A histidine in a loop of YoeB, a putative mRNA interferase from Leptotrichia trevisanii, was the most distinctive residue of the site, touched by both chains of the starting antibody Fv. All structures and binding effects described here were predicted by computation, and none was measured.

Target sequence: MNINWNNKAWKEYVEWQSKDKKIVKKINEIIKDIQRNGNEGLNKSETLRHGLSGYWSRRITDRHRFIYKLTENEIVIIACANHYK

Starting design: VH: QVQLQESGPGLVAPSQSLSITCTVSGFTDDIAADNWVRQPPGKGLEWLGMITYLGDIAYNSALKSRLSISKDNSKSQVFLKMNSLHTDDTARYYCARQTVSEKTYWGQGTTLTVSS VL: DIVLTQSPASLSASVGETVTITCRASGNIEKYVAWYQQKQGKSPQLLVSYASKLADGVPSRFSGSGSGTQYSLKINSLQPDDFGSYYCQHMYNDPYTFGGGTKLEIK

Modelled complex:
Amino acid sequence: MNINWNNKAWKEYVEWQSKDKKIVKKINEIIKDIQRNGNEGLNKSETLRHGLSGYWSRRITDRHRFIYKLTENEIVIIACANHYK
Amino acid sequence: QVQLQESGPGLVAPSQSLSITCTVSGFTDDIAADNWVRQPPGKGLEWLGMITYLGDIAYNSALKSRLSISKDNSKSQVFLKMNSLHTDDTARYYCARQTVSEKTYWGQGTTLTVSS
Amino acid sequence: DIVLTQSPASLSASVGETVTITCRASGNIEKYVAWYQQKQGKSPQLLVSYASKLADGVPSRFSGSGSGTQYSLKINSLQPDDFGSYYCQHMYNDPYTFGGGTKLEIK
Repeated sequence: MNINWNNKAWKEYVEWQSKDKKIVKKINEIIKDIQRNGNEGLNKSETLRHGLSGYWSRRITDRHRFIYKLTENEIVIIACANHYK
Repeated sequence: QVQLQESGPGLVAPSQSLSITCTVSGFTDDIAADNWVRQPPGKGLEWLGMITYLGDIAYNSALKSRLSISKDNSKSQVFLKMNSLHTDDTARYYCARQTVSEKTYWGQGTTLTVSS
Repeated sequence: DIVLTQSPASLSASVGETVTITCRASGNIEKYVAWYQQKQGKSPQLLVSYASKLADGVPSRFSGSGSGTQYSLKINSLQPDDFGSYYCQHMYNDPYTFGGGTKLEIK
């Protein structure tokens, strides 16, 4: 399964490398789990609450979400920083 | 601030086609779905369809054979086309952006009158 | 398609009263519902998202609640500015249908 980073998500992921490596580790765990188990992994993914059908969310922390779309062939990563507020 | 503005033809004859443009401006929350909604005079809101951040499209089931939604990200524009117009298509047409941060922004709407 | 049935279709109330508008879904929509207010001649505006989250700038006298197939919008201590129409919309799956609306009129 291919990993497709949207430019916004890639910028956020790179910034995490210098800000908080525990967050990077959690993101990597989430990606691995989605590759193995899809939306039904260790922490079941939630659909987005306000439209955007087909988009999914997993919790990184209380403030940060991992937002993605899953196809048969790829994970399209849309965001991995705080979207609260 | 995000602002949406619709522009369309105003008056169109039956059997012709409608084209409406929604222009989005302000600082952006690109992770969103842009929706088209119409409201006939004195009636309620009717969802027509949407296009998502990644370009996925959904349509109102009853109208889908007549509808086409597209966008041009370079111009920050979303387009609605409706073919084979009837007088029942007379309505105010809105675009609305629903964001991942759980906000909905509405345009002012544009009135379409379908009359011979 | 999921159908939303709003009740009442119209309602007359006095300033200071408390009113409740309901939205019933034909299937479980798991709180993926929003409420909008539309004043005459104006665009709709978001009041509530995800059944109960108040939108920015909305007075706390508005509240949303519900789960499964049953949802409500409550307006406490009705003000003159609250008269207009109210709509629910679900976003559980496409199509994102609206309820039929509730017209709230001054008595």

Numbering is sequential along each chain. That histidine, target H50, met heavy-chain Q98, E102 and T104 and light-chain M91. Its neighbour, target R49, formed a salt bridge with heavy-chain E102, while CDR-H2 covered target Y55, K69 and I78. Each variant was built on the best design so far, the incumbent, and compared with it.

## Heavy-chain L54V, light-chain K53W

Assessing heavy-chain L54V with light-chain K53W suggested far poorer predicted binding. The leucine had rested against target Y55, K69 and I78, whereas the lysine only grazed target R49. Valine may have been too short to cover the same patch, but the variant had no reliable pose in which to check this.

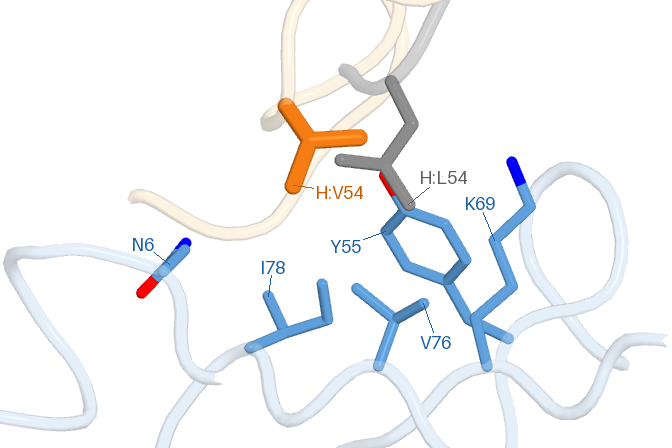
Heavy-chain L54V, with the old side chain in gray, the new one in orange, and target residues including Y55, K69 and I78 in blue. These views use one predicted model apiece and draw its polar contacts as dashes; the discussion ignores those that don't recur across predictions.

## Heavy-chain V100I and T104A

When heavy-chain V100I and T104A were introduced, predicted binding weakened. The valine had contacted target L48 and H83, and the threonine had hydrogen-bonded to target H50. Alanine lacks a hydroxyl for that bond, a plausible cost, although the new complex could not be modelled with confidence.

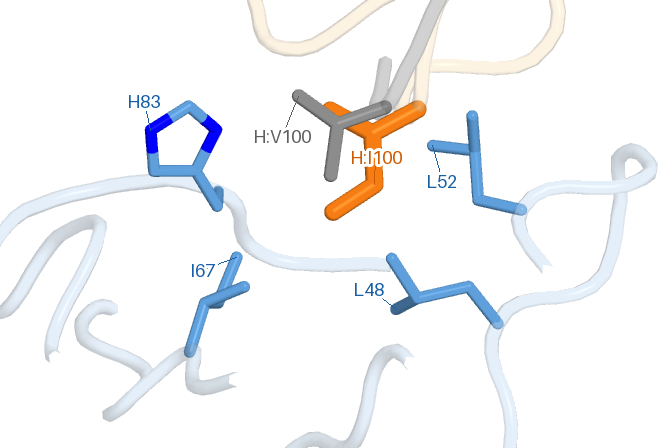
Heavy-chain V100I beside target L48, L52, I67 and H83.

## Heavy-chain A32D and D56E

Heavy-chain A32D with D56E was worth a look, because it greatly impaired modelled binding. The alanine had brushed target L52, and the aspartate had formed a salt bridge with target K69. No dependable pose emerged. A charge beside the leucine or a longer reach to the lysine could each have been responsible.

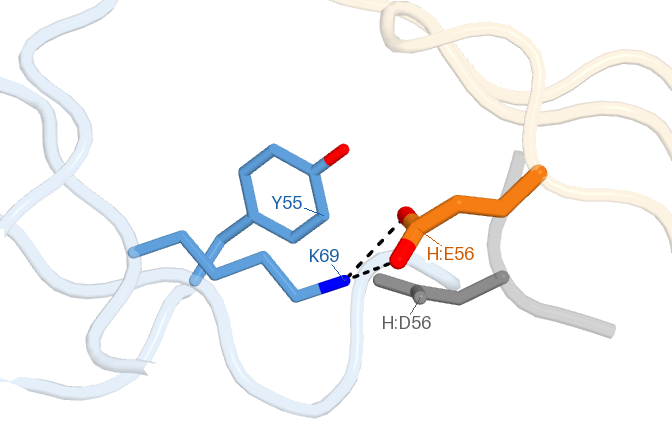
Heavy-chain D56E with target Y55 and K69.

## Heavy-chain I31M, light-chain Y50D

For the variant with heavy-chain I31M and light-chain Y50D, binding was expected to be far weaker than the incumbent's. The isoleucine had lain against target K8 and I78, and the tyrosine against target R49. An acid might suit arginine, but it gave up a broad aromatic face. The new geometry was too uncertain to say more.

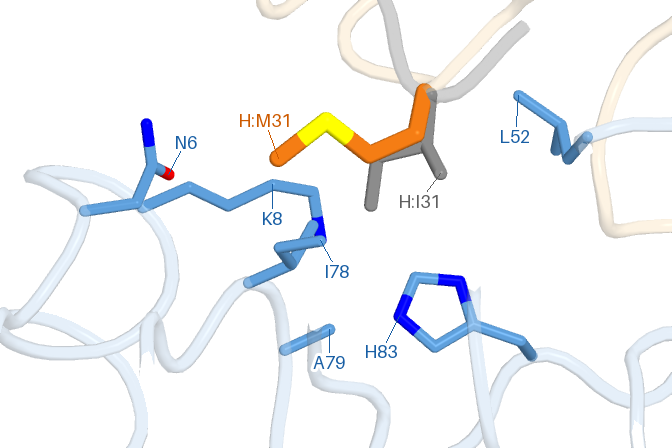
Heavy-chain I31M, laid onto the earlier pose, near target K8, L52 and I78.

## Light-chain A34N and Y96N

Evaluating light-chain A34N with Y96N pointed to poorer predicted binding. The alanine had scarcely reached target H50, while the tyrosine covered target G51 and S53 and hydrogen-bonded to the loop's backbone. Asparagine probably could not span that distance, though its placement remained unresolved.

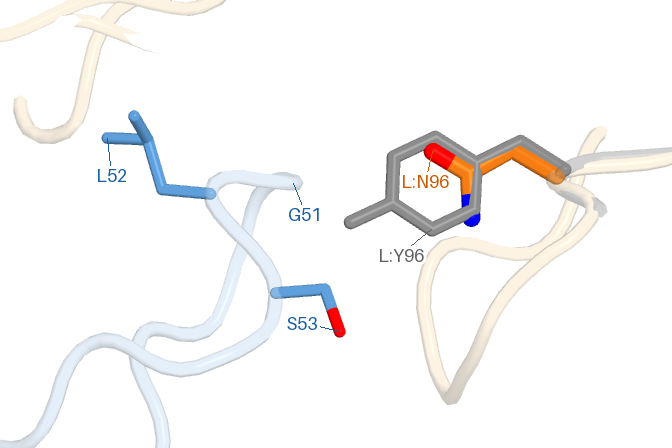
Light-chain Y96N, laid onto the earlier pose, with target G51, L52 and S53.

## Heavy-chain A32G and D56M

With heavy-chain A32G and D56M in place, computed binding was essentially unchanged. The antibody, however, sat differently. The salt bridge to target K69 was gone, methionine lay against target E15, W16 and K19, and glycine grazed target S18. The tie therefore said little about methionine in the original pose, and the starting design stayed the incumbent.

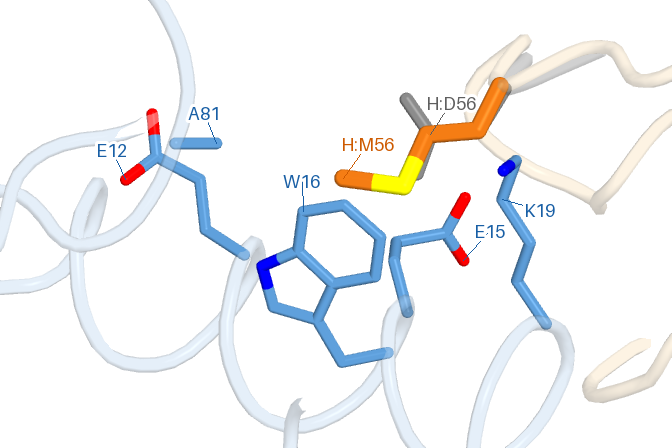
Heavy-chain D56M near target E15, W16 and K19, with the old binder laid onto the new pose.

## Heavy-chain A32F and Q98N

Heavy-chain A32F with Q98N merited attention, because it greatly improved predicted binding. The shorter amide kept glutamine's contact with target H50 and added a hydrogen bond. Phenylalanine, like alanine, only brushed target L52. Elsewhere, target H50 gained a backbone hydrogen bond from heavy-chain K103 and contact with light-chain L46, while heavy-chain Y53 lost its hold on target N6.

A closer fit around the histidine seemed the likeliest reason, though neither mutation was tested alone. Both were carried forward.

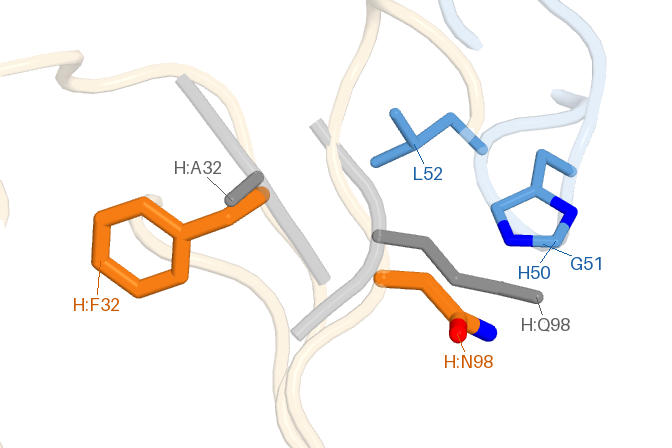
Heavy-chain Q98N and A32F with target H50, G51 and L52.

## Heavy-chain V100I, light-chain Y32H

For heavy-chain V100I with light-chain Y32H, binding was expected to be stronger than the incumbent's. Isoleucine kept contact with target L48 and also reached target I67, while histidine lay against target R49 as tyrosine had. Extra hydrophobic contact may have outweighed a hydrogen bond lost between heavy-chain N98 and target H50. Both mutations were kept, and T104A became the likelier cause of the earlier setback involving V100I.

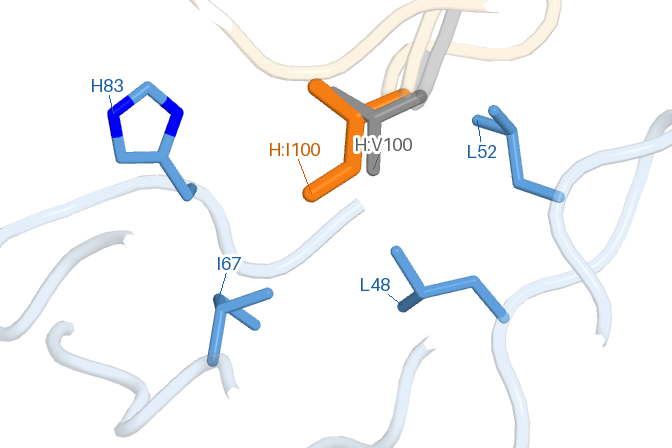
Heavy-chain V100I among target L48, L52, I67 and H83.

## Heavy-chain D56V and K103L

Modelling heavy-chain D56V with K103L suggested far poorer binding. Valine could not replace the aspartate's salt bridge with target K69. The lysine had bonded to target H50 through its backbone, which leucine could in principle do too. That made the lost acid the stronger suspect, but there was no trustworthy pose to confirm it.

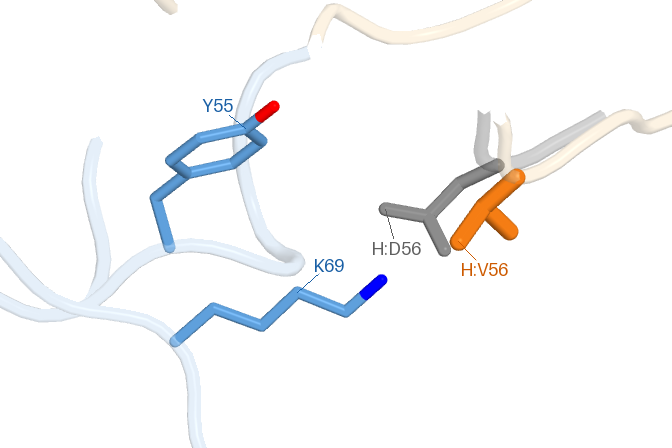
Heavy-chain D56V, laid onto the earlier pose, beside target Y55 and K69.

## Heavy-chain N98A, light-chain Y50M

When heavy-chain N98A and light-chain Y50M entered the incumbent, predicted binding fell sharply. Alanine still touched target H50 but lost asparagine's hydrogen bond to its backbone. Methionine still touched target R49, without the aromatic ring that suits arginine's flat, charged end. Contact alone was apparently insufficient at one or both positions.

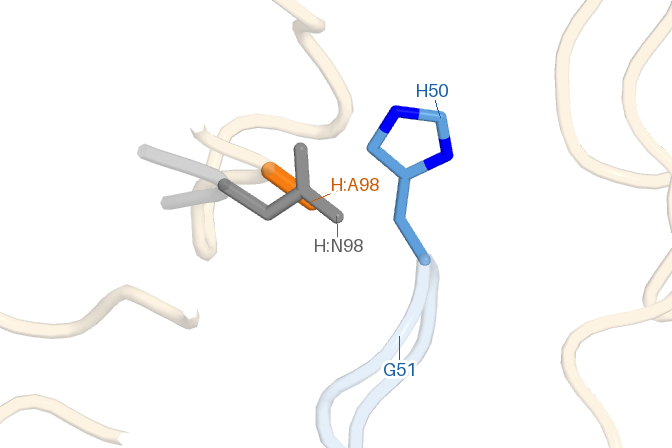
Heavy-chain N98A with target H50 and G51.

## Heavy-chain E102T and T104A

Heavy-chain E102T with T104A deserved a look, because it severely impaired computed binding. Replacing the glutamate removed both the salt bridge and the packing with target R49, and alanine gave up the hydrogen bond to target H50. Two adjacent target residues each lost a polar partner, which probably explained the size of the drop.

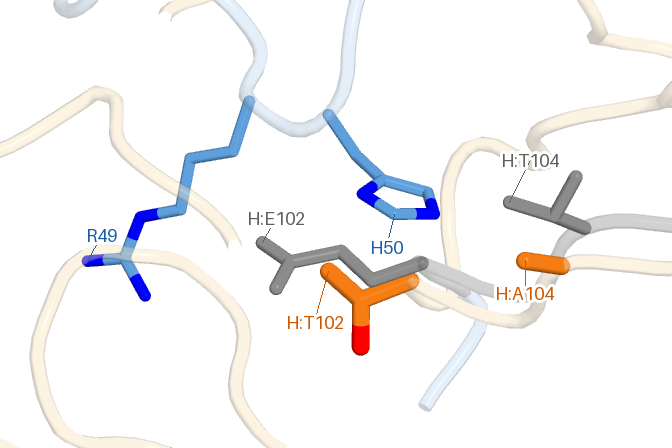
Heavy-chain E102T and T104A beside target R49 and H50.

## Heavy-chain T99F, light-chain Y96S

For heavy-chain T99F with light-chain Y96S, the expectation was much weaker binding than the incumbent's. Phenylalanine, like the threonine before it, hardly touched the target. Serine lost tyrosine's contact with target G51, and the backbone bond from heavy-chain K103 to target H50 disappeared. Added bulk in CDR-H3, a gap beside the glycine, or both may have loosened the fit.

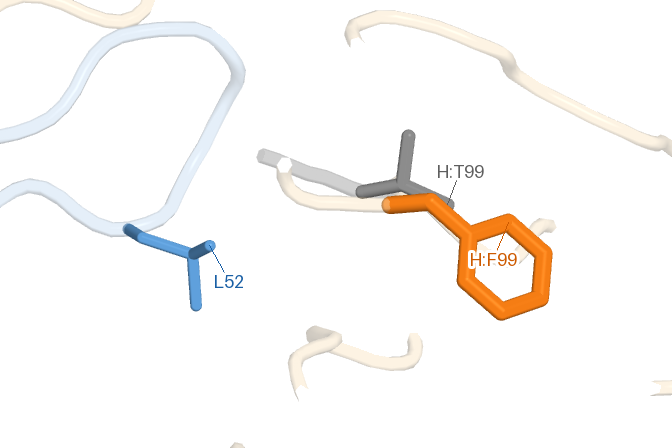
Heavy-chain T99F near target L52.

## Heavy-chain A33K and E102D

Assessing heavy-chain A33K with E102D indicated poorer predicted binding. Aspartate retained the salt bridge with target R49 and the contact with target H50. Lysine hydrogen-bonded to the backbone of target G51, which alanine had only grazed. These contacts did not explain the decline.

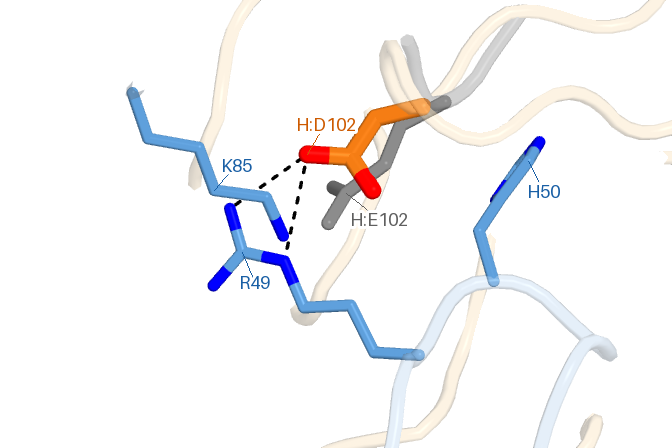
Heavy-chain E102D with target R49, H50 and K85.

## Heavy-chain K103Q, light-chain K53Y

Introducing heavy-chain K103Q and light-chain K53Y left modelled binding about the same. Glutamine preserved the backbone hydrogen bond to target H50, an interaction that needs no particular side chain. Tyrosine removed a positive charge near target R49 but made little contact itself. Easing that repulsion brought no evident net gain, and neither mutation was kept.

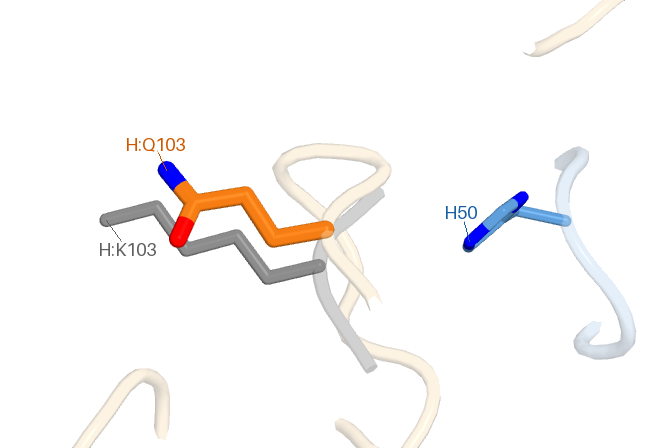
Heavy-chain K103Q beside target H50.

## Heavy-chain D29E and Y53F

Heavy-chain D29E with Y53F was worth examining, because it improved predicted binding. Tyrosine had only skimmed target N6 and Y55, whereas phenylalanine settled against target Y55 and I78. Heavy-chain I31 also gained contact with target L52. Dropping the hydroxyl may have let the ring sit closer to this largely nonpolar patch. The new glutamate made no lasting contact, though its effect was not isolated. Both mutations were carried forward.

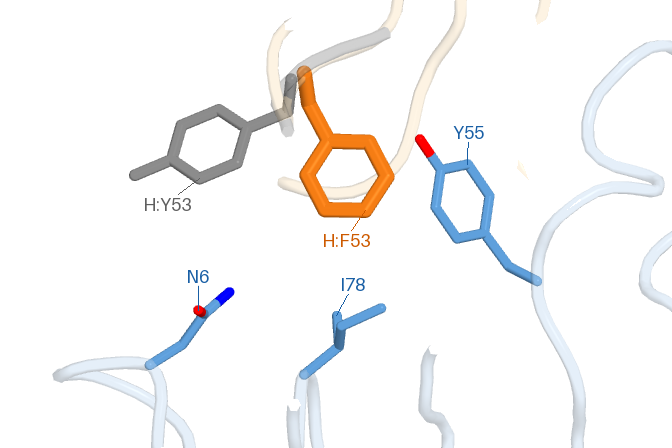
Heavy-chain Y53F with target N6, Y55 and I78.

## Heavy-chain E102D, light-chain M91Y

For heavy-chain E102D with light-chain M91Y, binding was expected to fall far below the incumbent's. Aspartate kept the salt bridge with target R49 but no longer reached target H50. Tyrosine traded methionine's contact with target G51 for contacts with target R49 and S53. Heavy-chain K103 and T104 both lost their hydrogen bonds to the histidine, suggesting that the larger ring, the shorter acid, or both had unseated it.

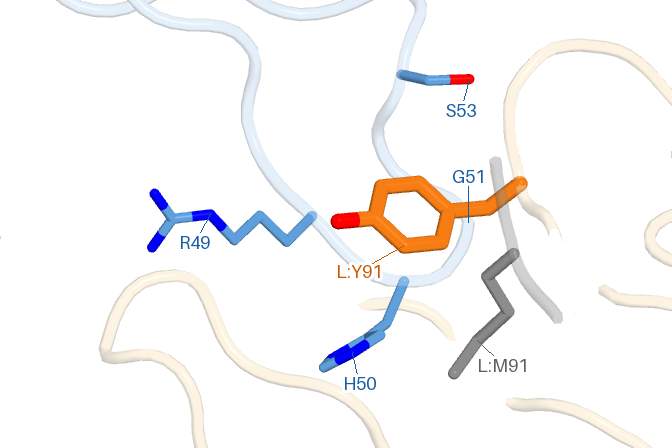
Light-chain M91Y among target R49, H50, G51 and S53.

## Heavy-chain I31R and K103S

Modelling heavy-chain I31R with K103S suggested much poorer binding. Isoleucine had nestled against target L52, I67 and I78. Arginine gave up those contacts and brought a positive charge close to target K8. Serine kept the backbone bond to target H50, so the arginine was the more probable cause.

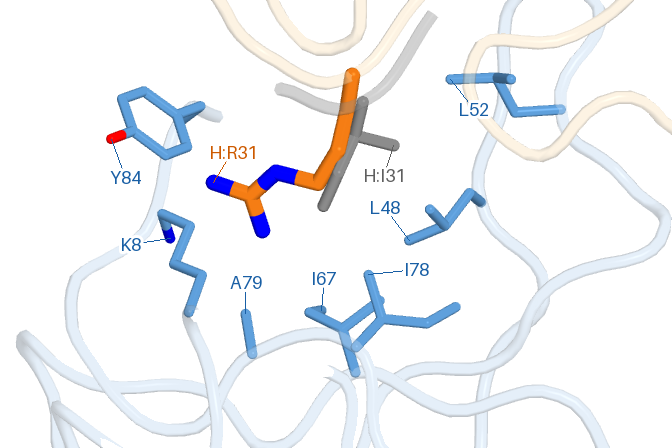
Heavy-chain I31R near target K8, L52, I67 and I78.

## Heavy-chain N98H, light-chain E30Q

When heavy-chain N98H and light-chain E30Q were introduced, predicted binding hardly moved. Like asparagine, histidine both touched and hydrogen-bonded to target H50, so it appeared able to fill the same role. Light-chain position 30 had no consistent target contact before or after. The incumbent was retained.

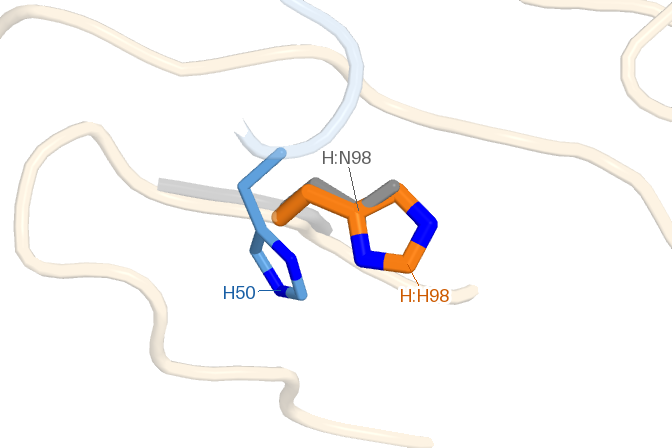
Heavy-chain N98H with target H50.

## The resulting design

The best design overall carried heavy-chain D29E, A32F, Y53F, Q98N and V100I with light-chain Y32H. It was predicted to bind far better than the start, through a confidently modelled interface.

Final design: VH: QVQLQESGPGLVAPSQSLSITCTVSGFTEDIFADNWVRQPPGKGLEWLGMITFLGDIAYNSALKSRLSISKDNSKSQVFLKMNSLHTDDTARYYCARNTISEKTYWGQGTTLTVSS VL: DIVLTQSPASLSASVGETVTITCRASGNIEKHVAWYQQKQGKSPQLLVSYASKLADGVPSRFSGSGSGTQYSLKINSLQPDDFGSYYCQHMYNDPYTFGGGTKLEIK

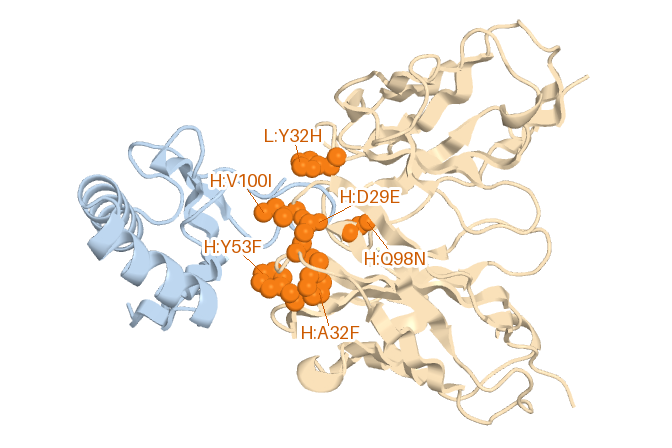
The whole final complex, with the target in pale blue, the binder in pale orange, and side chains that differ from the start as orange spheres.

## What the predictions favored

The predictions favored surrounding target H50 with hydrogen-bonding partners: asparagine or histidine at heavy-chain 98, threonine at heavy-chain 104, and the backbone of heavy-chain 103. Target R49 was best served by glutamate at heavy-chain 102 and aromatic rings at light-chain 32 and 50, while light-chain M91 and Y96 covered target G51.

The patch formed by target L48, L52, Y55, I67 and I78 favored hydrophobic heavy-chain residues: isoleucine at 31 and 100, phenylalanine at 53, and leucine at 54. At its edges, heavy-chain D30 and D56 paired with target K8 and K69, respectively.

Because mutations came in pairs, these preferences remained inferences. Within that limit, the predictions argued against shortening or removing the acid at heavy-chain 102, placing alanine at heavy-chain 98 or 104, replacing the tyrosines at light-chain 50 and 96, enlarging light-chain 91, or putting a positive charge at heavy-chain 31 beside target K8.